Nanobody side chains at an arginine-rich face of LolB

This site asks a binder to accommodate charge and grease together: its strands carry a cluster of arginines alongside alanine, methionine and leucine side chains. The target is LolB, the lipoprotein insertase outer membrane protein of Leptothrix ochracea, and the binder is a nanobody. All structures and effects on binding are computed, not measured.

Target sequence: MSASPVFSRRDLVGAALAATLFSGCATPPPSITKITSGRMAMQVVNDASRSFNADFELQGSADRGQLLLSGMLGTRLAQATWTPTRVTLSTGSEQHTFQSLDHMALAVFGESIPLTALFDWIEGRPWPQAASEALPDKTPGFQQMGWTIDLQRLNEGRILAQRAAATAANTDAGLAHPELRLRIRLDRP

Starting nanobody: DVQLVESGGGLVQAGGSLRLSCAASGFTLSYYDMYWGRQAPGKGREWVSGIIKIDGTTAYASSVKGRFTISRDNAKNTLYLQMNNLKPEDTALYYCVKDGIDDSDDDPWSDEFYYWGQGTQVTVSS

In silico complex, binder last:
């Protein structure tokens, strides 16, 4: 009985390894798996029903990973998991499957949000598979895929991503869209 | 504009009950996660209970679970906290709290993710 807590502390290194063990792998994963956590707010300007504010925990990469969104008091709001071929979103007791992260974003938010690029944006860099442009006046950040990524407070763990509103005439798809604002505060700058 | 008006606080003996109300105006309550928070004398603010917008799932701090019940009436735009079996430790200023970003916020770098009401005092005597 009393030896289990000390042994459990060494087995805590395997909490991420325990998830690996449940995958049937006898080999432990690489010794360091980055977990990015903090608080995020997605604002659909003038549409509070599609806006949200949550604690987040992001793990993995655009190809394979997990996003956990939590409210206060630890309430699970949503969990997304994905592999190269499958995206699963769990909300409450419901579960939905999508072909990609971007398909999930469109279904959930009603907006084309490039979630695959978010993994590079939270690291302070443009997504490598699309062109980017520097911000004016040497402001830290970039523009990419119709978004402006402001990194001037990245050393404080803060990232601001904005997509301006557009009329149908001003979009490639011929569809109007609202202004979006994504504010991120990382737990560790 | 956005207002949260708490009522229903007061002085009550230990073991008693109170029901707090929060009349919300300037926004649709069901579009936001809503919370009750409290601040005891000389202490920091703490979360008490929450109800999420998506499906109405509720959560409680361990210190109040089983004694307090959060609910909402979306037709009346009102949030409630039923407090039973009150203890002296529950003495605090109780706040209705709206989750979400205020569209009128000029500061895109704001850390303010919550709007807190004025609060209603609950005092539980031993």
């Amino acid at each position: 009985m009393s030896a289990s807590p000390v042994f459990s502390r060494r087995d805590l290194v395997g909490a991420a390894l325990a998830a690996t063990l449940f995958s049937g792998c006898a080999t432990p994963p690489p010794s360091i798996t980055k977990i990015t956590s903090g608080r995020m707010a997605m604002q659909v300007v003038n549409d509070a029903s599609r806006s949200f504010n949550a604690d987040f925990e992001l793990q993995g990469s655009a190809d394979r990973g997990q996003l956990l969104l939590s409210g206060m008091l630890g309430t699970r709001l949503a969990q997304a998991t994905w592999t190269p071929t499958r995206v699963t979103l769990s909300t409450g007791s419901e579960q939905h499957t999508f072909q990609s992260l971007d398909h999930m974003a469109l279904a959930v938010f009603g907006e084309s949000i490039p979630l695959t690029a978010l993994f590079d944006w939270i690291e302070g860099r443009p997504w490598p598979q699309a062109a980017s442009e520097a911000l004016p006046d040497k402001t830290p950040g970039f523009q990419q895929m119709g978004w402006t990524i402001d990194l001037q407070r990245l050393n404080e763990g803060r990232i601001l991503a904005q997509r301006a509103a557009a009329t149908a005439a001003n979009t490639d798809a011929g569809l109007a869209h609202p202004e979006l604002r994504l504010r991120i505060r990382l737990d560790r700058p | 504009d956005v207002q949260l008006v708490e009522s229903g606080g007061g002085l009550v003996q230990a073991g008693g009950s109170l029901r707090l109300s929060c009349a919300a105006s300037g926004f649709t309550l069901s579009y936001y996660d809503m919370y009750w928070g409290r601040q005891a004398p000389g202490k920091g603010r703490e979360w008490v209970s929450g109800i999420i917008k998506i499906d109405g799932t509720t959560a409680y701090a361990s210190s109040v679970k089983g004694r307090f019940t959060i609910s909402r009436d979306n037709a009346k735009n009102t949030l409630y906290l039923q407090m039973n079996n009150l203890k002296p430790e529950d003495t605090a200023l109780y706040y209705c709290v709206k989750d979400g970003i205020d569209d009128s916020d000029d500061d895109p770098w704001s850390d303010e993710f919550y709007y807190w009401g004025q609060g209603t005092q609950v005092t539980v005597s031993s």

Numbering runs sequentially along each chain, without an antibody scheme. The nanobody starts with CDR3 against the target's arginines, while CDR1, CDR2 and framework Trp47 cover the target's Ala48 and Met72 regions. Each variant is made from, and compared with, the best design so far.

With p.Ile101Val, predicted affinity is about unchanged. The shorter CDR3 side chain still meets target Ala41 and Gln43 but no longer reaches Arg183, a contact that seems dispensable here. The starting design stays.

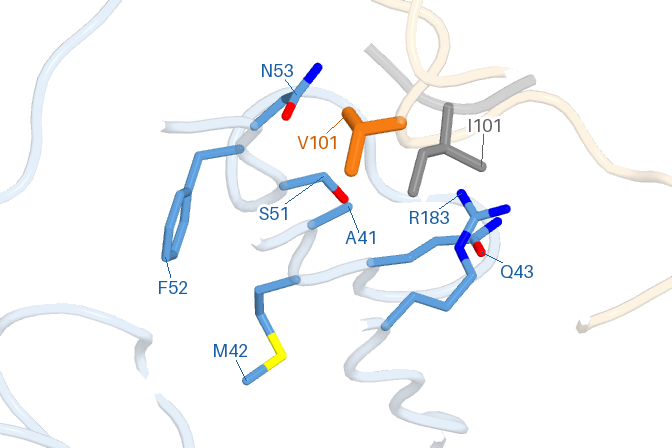
Binder p.Ile101Val near target Ala41, Gln43 and Arg183, with the old side chain gray, the new one orange and target residues blue. These views use one predicted model apiece and draw its polar contacts as dashes; a bond that most other predictions lack is treated as absent in the text.

The variant p.Ile101Phe + p.Ser110Ala comes out level in the prediction and is set aside. Phenylalanine keeps target Ala41 and Arg183 but gives up Gln43. Position 110, also in CDR3, only grazes the target with either side chain.

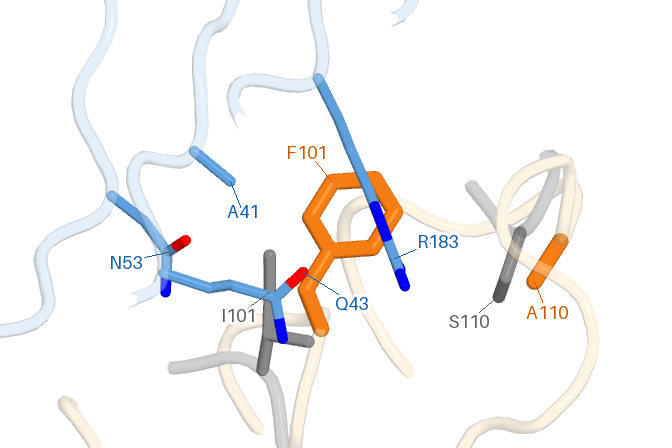
Binder p.Ile101Phe + p.Ser110Ala with target Ala41, Gln43 and Arg183.

In CDR2, p.Lys53Arg raises predicted affinity and is carried forward. Arginine preserves lysine's hydrogen bond to the backbone of target Ser51 and also lies against Phe52. Its flat guanidinium group suits an aromatic neighbor, which may outweigh some packing lost by binder Ile52 and Ile101.

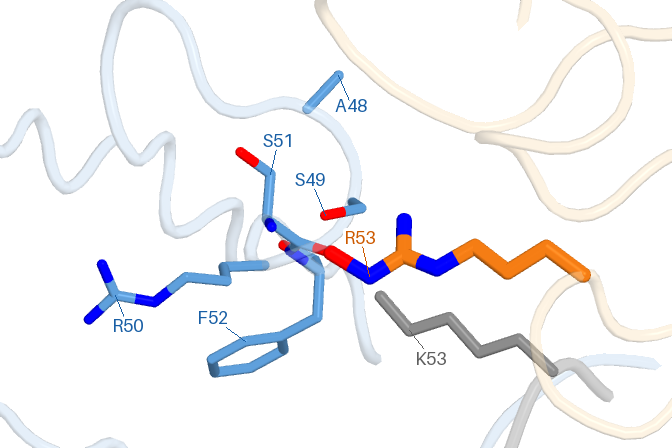
Binder p.Lys53Arg beside target Ser51 and Phe52.

The change p.Phe113Trp makes little difference in silico and is not kept. Either CDR3 ring rests on target Arg39, Ala41 and Arg183; the larger indole trades Arg185 for Met40, apparently an even exchange.

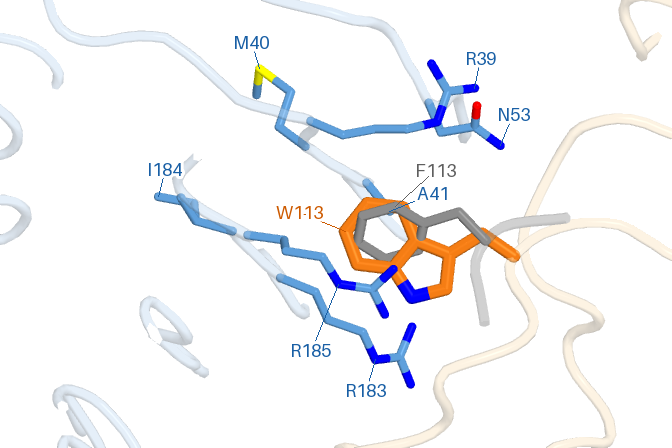
Binder p.Phe113Trp among target Arg39, Met40, Ala41 and Arg183.

Next, p.Tyr32Leu + p.Phe113Tyr comes out ahead in the prediction and becomes the best design so far. In CDR1, position 32 moves from target Ala48 to Ser49. Tyr113 holds target Arg39 and Ala41 and exchanges Arg183 and Arg185 for Asn53, which also gains a hydrogen bond from binder Tyr114. Neither change can be credited separately.

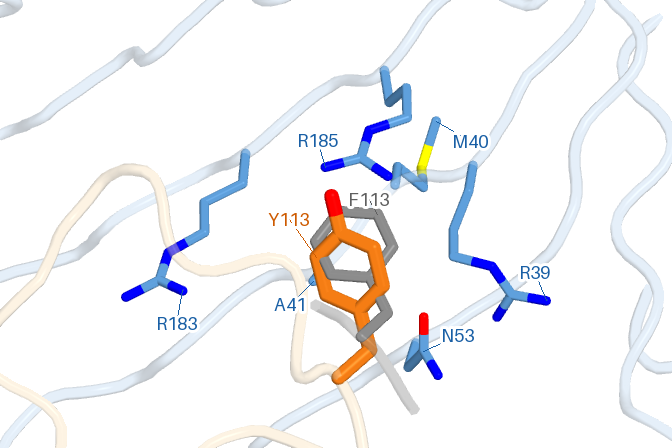
Binder p.Phe113Tyr with target Arg39, Ala41 and Asn53.

With p.Tyr35Ala + p.Tyr113Leu, predicted affinity falls steeply, and the pair is dropped. Ala35 in CDR1 still touches target Met72, while Leu113 loses target Ala41 but adds a backbone hydrogen bond to Asn53. Removing the aromatic rings plausibly leaves the interface underfilled, though either change could dominate.

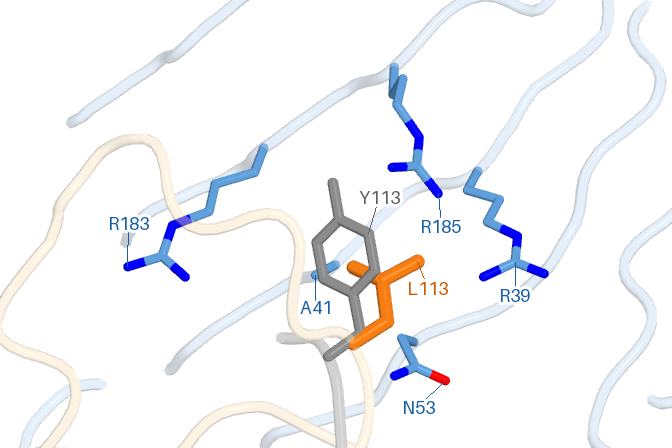
Binder p.Tyr113Leu near target Arg39, Ala41 and Asn53.

The CDR1 change p.Phe27Val leaves predicted affinity about where it was. Phenylalanine leans on target Ala48 and Ser49, whereas valine makes no lasting contact, so that packing seems to contribute little. Phe27 stays.

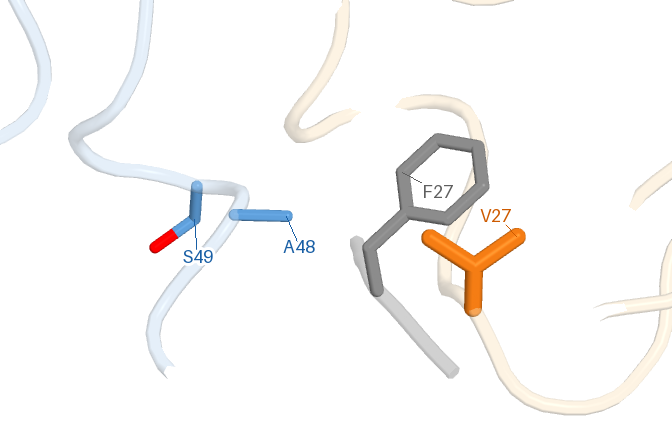
Binder p.Phe27Val beside target Ala48 and Ser49.

The pair p.Asp33Leu + p.Asp105Trp underperforms badly in silico and is discarded. The aspartates have little or no contact with the target; Leu33 in CDR1 now meets target Phe52, and Trp105 in CDR3 meets target Gln43, Arg181 and Arg183. However, the nanobody shifts, and its Arg53 loses the hydrogen bond to target Ser51, while its Ala59 and Ile101 lose packing. The added bulk may displace more than it contributes.

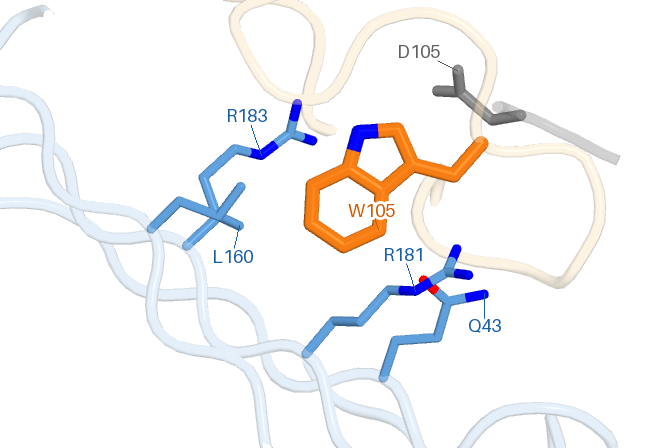
Binder p.Asp105Trp with target Gln43, Arg181 and Arg183.

For p.Asp111Asn in CDR3, predicted affinity falls. Aspartate forms salt bridges with target Arg158 and Arg185, which the neutral amide merely brushes. Since the side chains are nearly the same size, lost charge is the likely cause. Asp111 is retained.

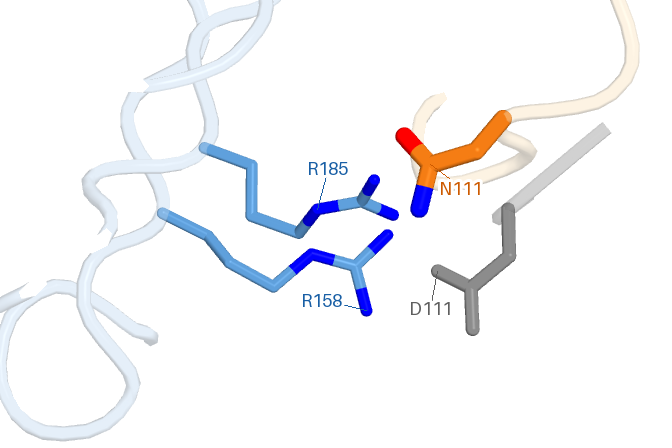
Binder p.Asp111Asn beside target Arg158 and Arg185.

The variant p.Pro108Gln + p.Tyr113Trp outperforms the best design so far in silico and replaces it. Gln108 in CDR3 keeps proline's contact with target Leu160 and swaps a backbone hydrogen bond to Arg183 for a hydrogen bond to Gln162. Trp113 spreads onto target Met40 and Arg183, and its backbone bonds to Asn53. Binder Asp105 also gains a salt bridge to target Arg183. Tryptophan alone was no better than phenylalanine earlier, so the gain cannot simply be assigned to the larger ring.

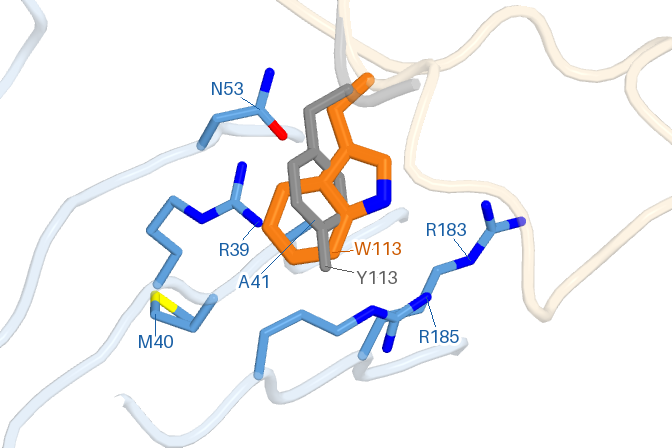
Binder p.Tyr113Trp among target Arg39, Met40, Asn53 and Arg183.

The combination p.Tyr35Phe + p.Trp113Phe comes out far behind in the prediction and is not kept. Phe35 still contacts target Met72, Phe113 trades target Met40 for Arg185, and binder Asp105 loses its salt bridge. These modest differences hardly explain so large a drop. The earlier tie between phenylalanine and tryptophan at 113 casts suspicion on removing the Tyr35 hydroxyl, without isolating it.

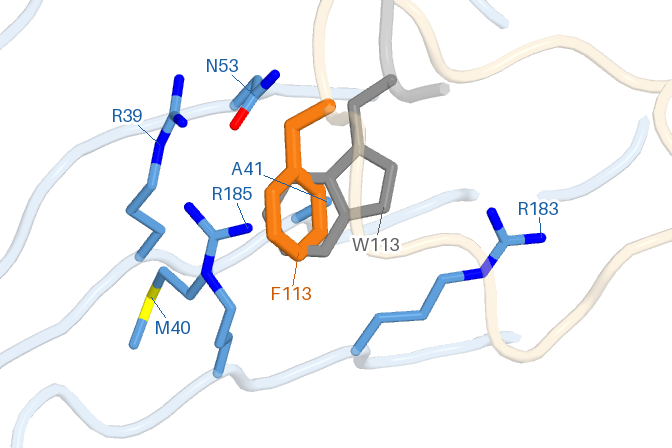
Binder p.Trp113Phe with target Arg39, Met40 and Arg185.

In CDR2, p.Ile54Phe has no clear effect on predicted affinity and is left behind. Packing moves from target Asp11 and Leu12 to Arg9 and Arg10, all near the amino terminus and outside the main site.

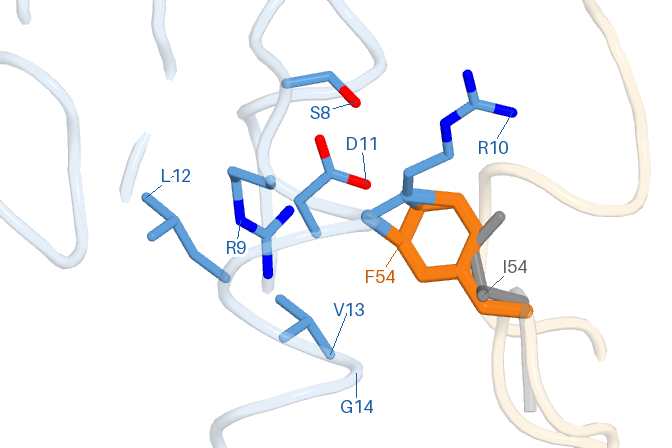
Binder p.Ile54Phe near target Arg9, Arg10, Asp11 and Leu12.

At the same position, p.Ile54Tyr also ties in silico. Tyrosine leaves target Asp11 and Leu12 and only skims Ser49, suggesting that the amino-terminal contacts matter little. Ile54 remains.

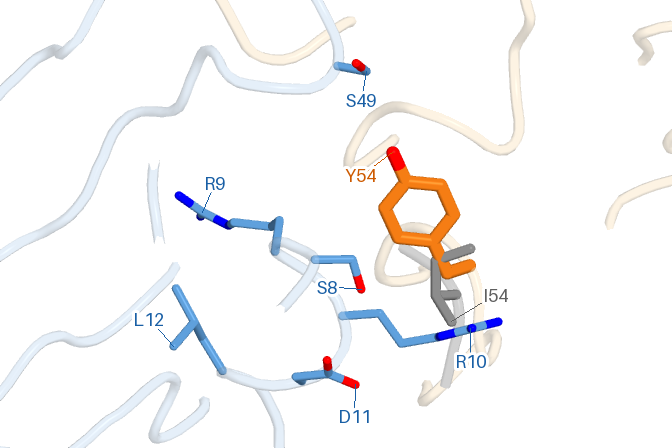
Binder p.Ile54Tyr with target Asp11, Leu12 and Ser49.

With p.Lys98Met + p.Gly100Tyr, predicted affinity rises, and both CDR3 changes are adopted. Glycine scarcely reaches target Asn53, whereas Tyr100 settles against target Ala48. The backbones of binder Ile101 and Asp103 gain hydrogen bonds to target Gln43 and Arg181, respectively, suggesting a better-seated loop. Position 98 has no stable target contact before or after, but could contribute indirectly.

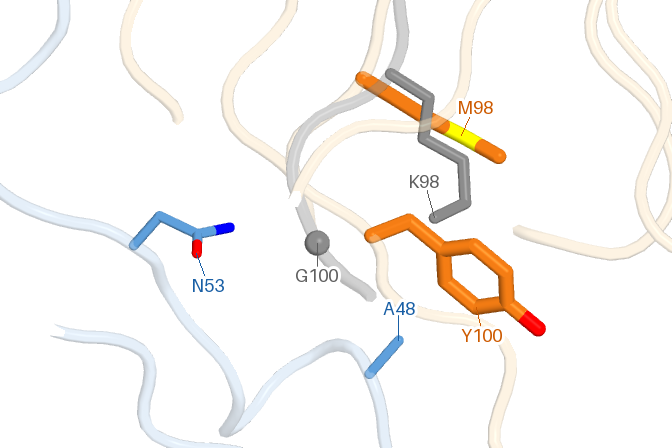
Binder p.Lys98Met + p.Gly100Tyr with target Ala48 and Asn53.

The CDR1 pair p.Leu32Phe + p.Tyr35Arg underperforms in silico and is dropped. Phe32 adds target Ser49 to its Ala48 contact. Arg35 still lies against target Met72 but lacks the hydrogen bond that Tyr35 now makes to that residue's backbone, and binder Trp47 loses its Met72 contact too. A positive charge may fit poorly on this nonpolar patch.

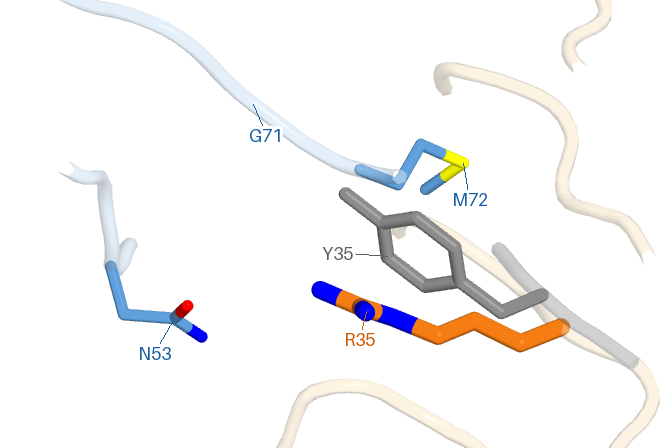
Binder p.Tyr35Arg beside target Asn53, Gly71 and Met72.

For p.Tyr31Phe + p.Ile101Thr, predicted affinity falls, so neither is kept. Position 31 in CDR1 touches target Ser49 either way. Thr101 retains its interactions with target Gln43, but both it and binder Trp113 lose target Arg183. Valine at 101 lost that contact without penalty, so threonine's polarity or the missing Tyr31 hydroxyl may matter more.

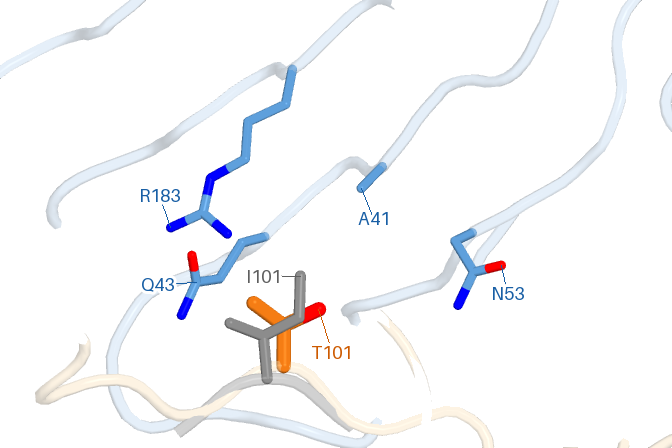
Binder p.Ile101Thr near target Ala41, Gln43 and Arg183.

The change p.Asp111Gln comes out behind in the prediction and is not adopted. A hydrogen bond to target Arg183 replaces the salt bridges with Arg158 and Arg185, and binder Trp109 loses its backbone bond to target Arg158. As with asparagine, a neutral amide seems a poor substitute for the carboxylate.

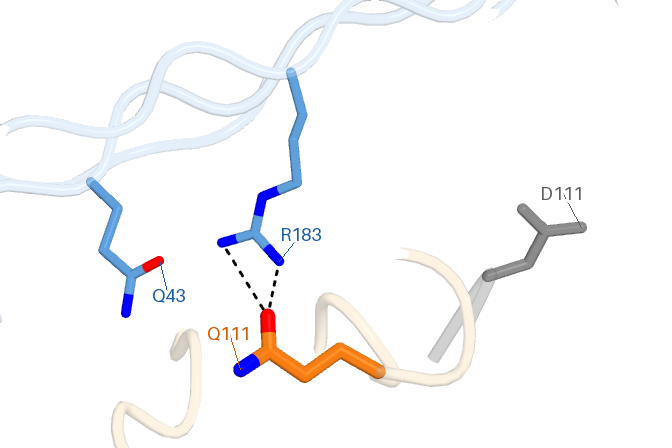
Binder p.Asp111Gln with target Gln43 and Arg183, the old binder superimposed on the new pose.

The best design overall carries p.Tyr32Leu + p.Lys53Arg + p.Lys98Met + p.Gly100Tyr + p.Pro108Gln + p.Phe113Trp. It comes out far ahead of the start in the prediction, with a confidently modelled interface.

Final nanobody: DVQLVESGGGLVQAGGSLRLSCAASGFTLSYLDMYWGRQAPGKGREWVSGIIRIDGTTAYASSVKGRFTISRDNAKNTLYLQMNNLKPEDTALYYCVMDYIDDSDDDQWSDEWYYWGQGTQVTVSS

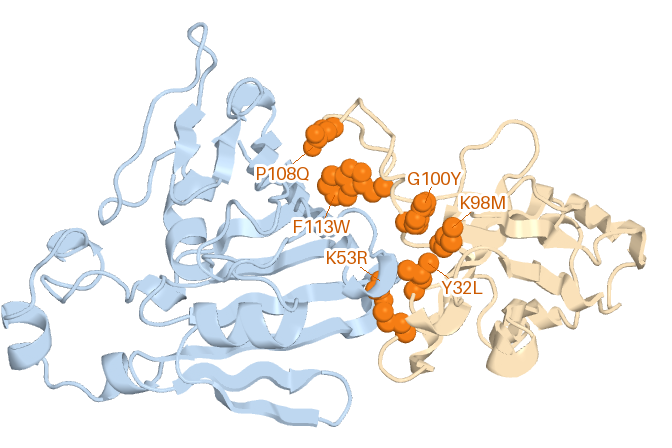
The final complex, with the target pale blue, the binder pale orange and side chains that differ from the start as orange spheres.

The predictions favor a binder that answers the arginine cluster with a well-placed negative charge and broad rings. The clearest evidence, from single changes, supports Asp111 facing target Arg158 and Arg185, and Arg53 beside target Ser51 and Phe52. Binder position 113 suits an aromatic ring over target Arg39 and Ala41, with no ring shown to be best by itself. Tyr35 is worth keeping against target Met72, since every variant replacing it does worse, though always alongside another change. Binder Leu32, Met98, Tyr100 and Gln108 are supported only as members of pairs. Binder Trp47, Asp99, Asp103 and Trp109 also carry the modelled interface but are untested.

Binder positions 27 and 54 tolerate the substitutions tried without benefit, and 101 accepts other hydrophobic side chains. The predictions argue against neutralizing Asp111, stripping the rings from 35 and 113 together, or adding bulk at 33 and 105 together, where new contacts come with a shifted pose and the loss of existing ones.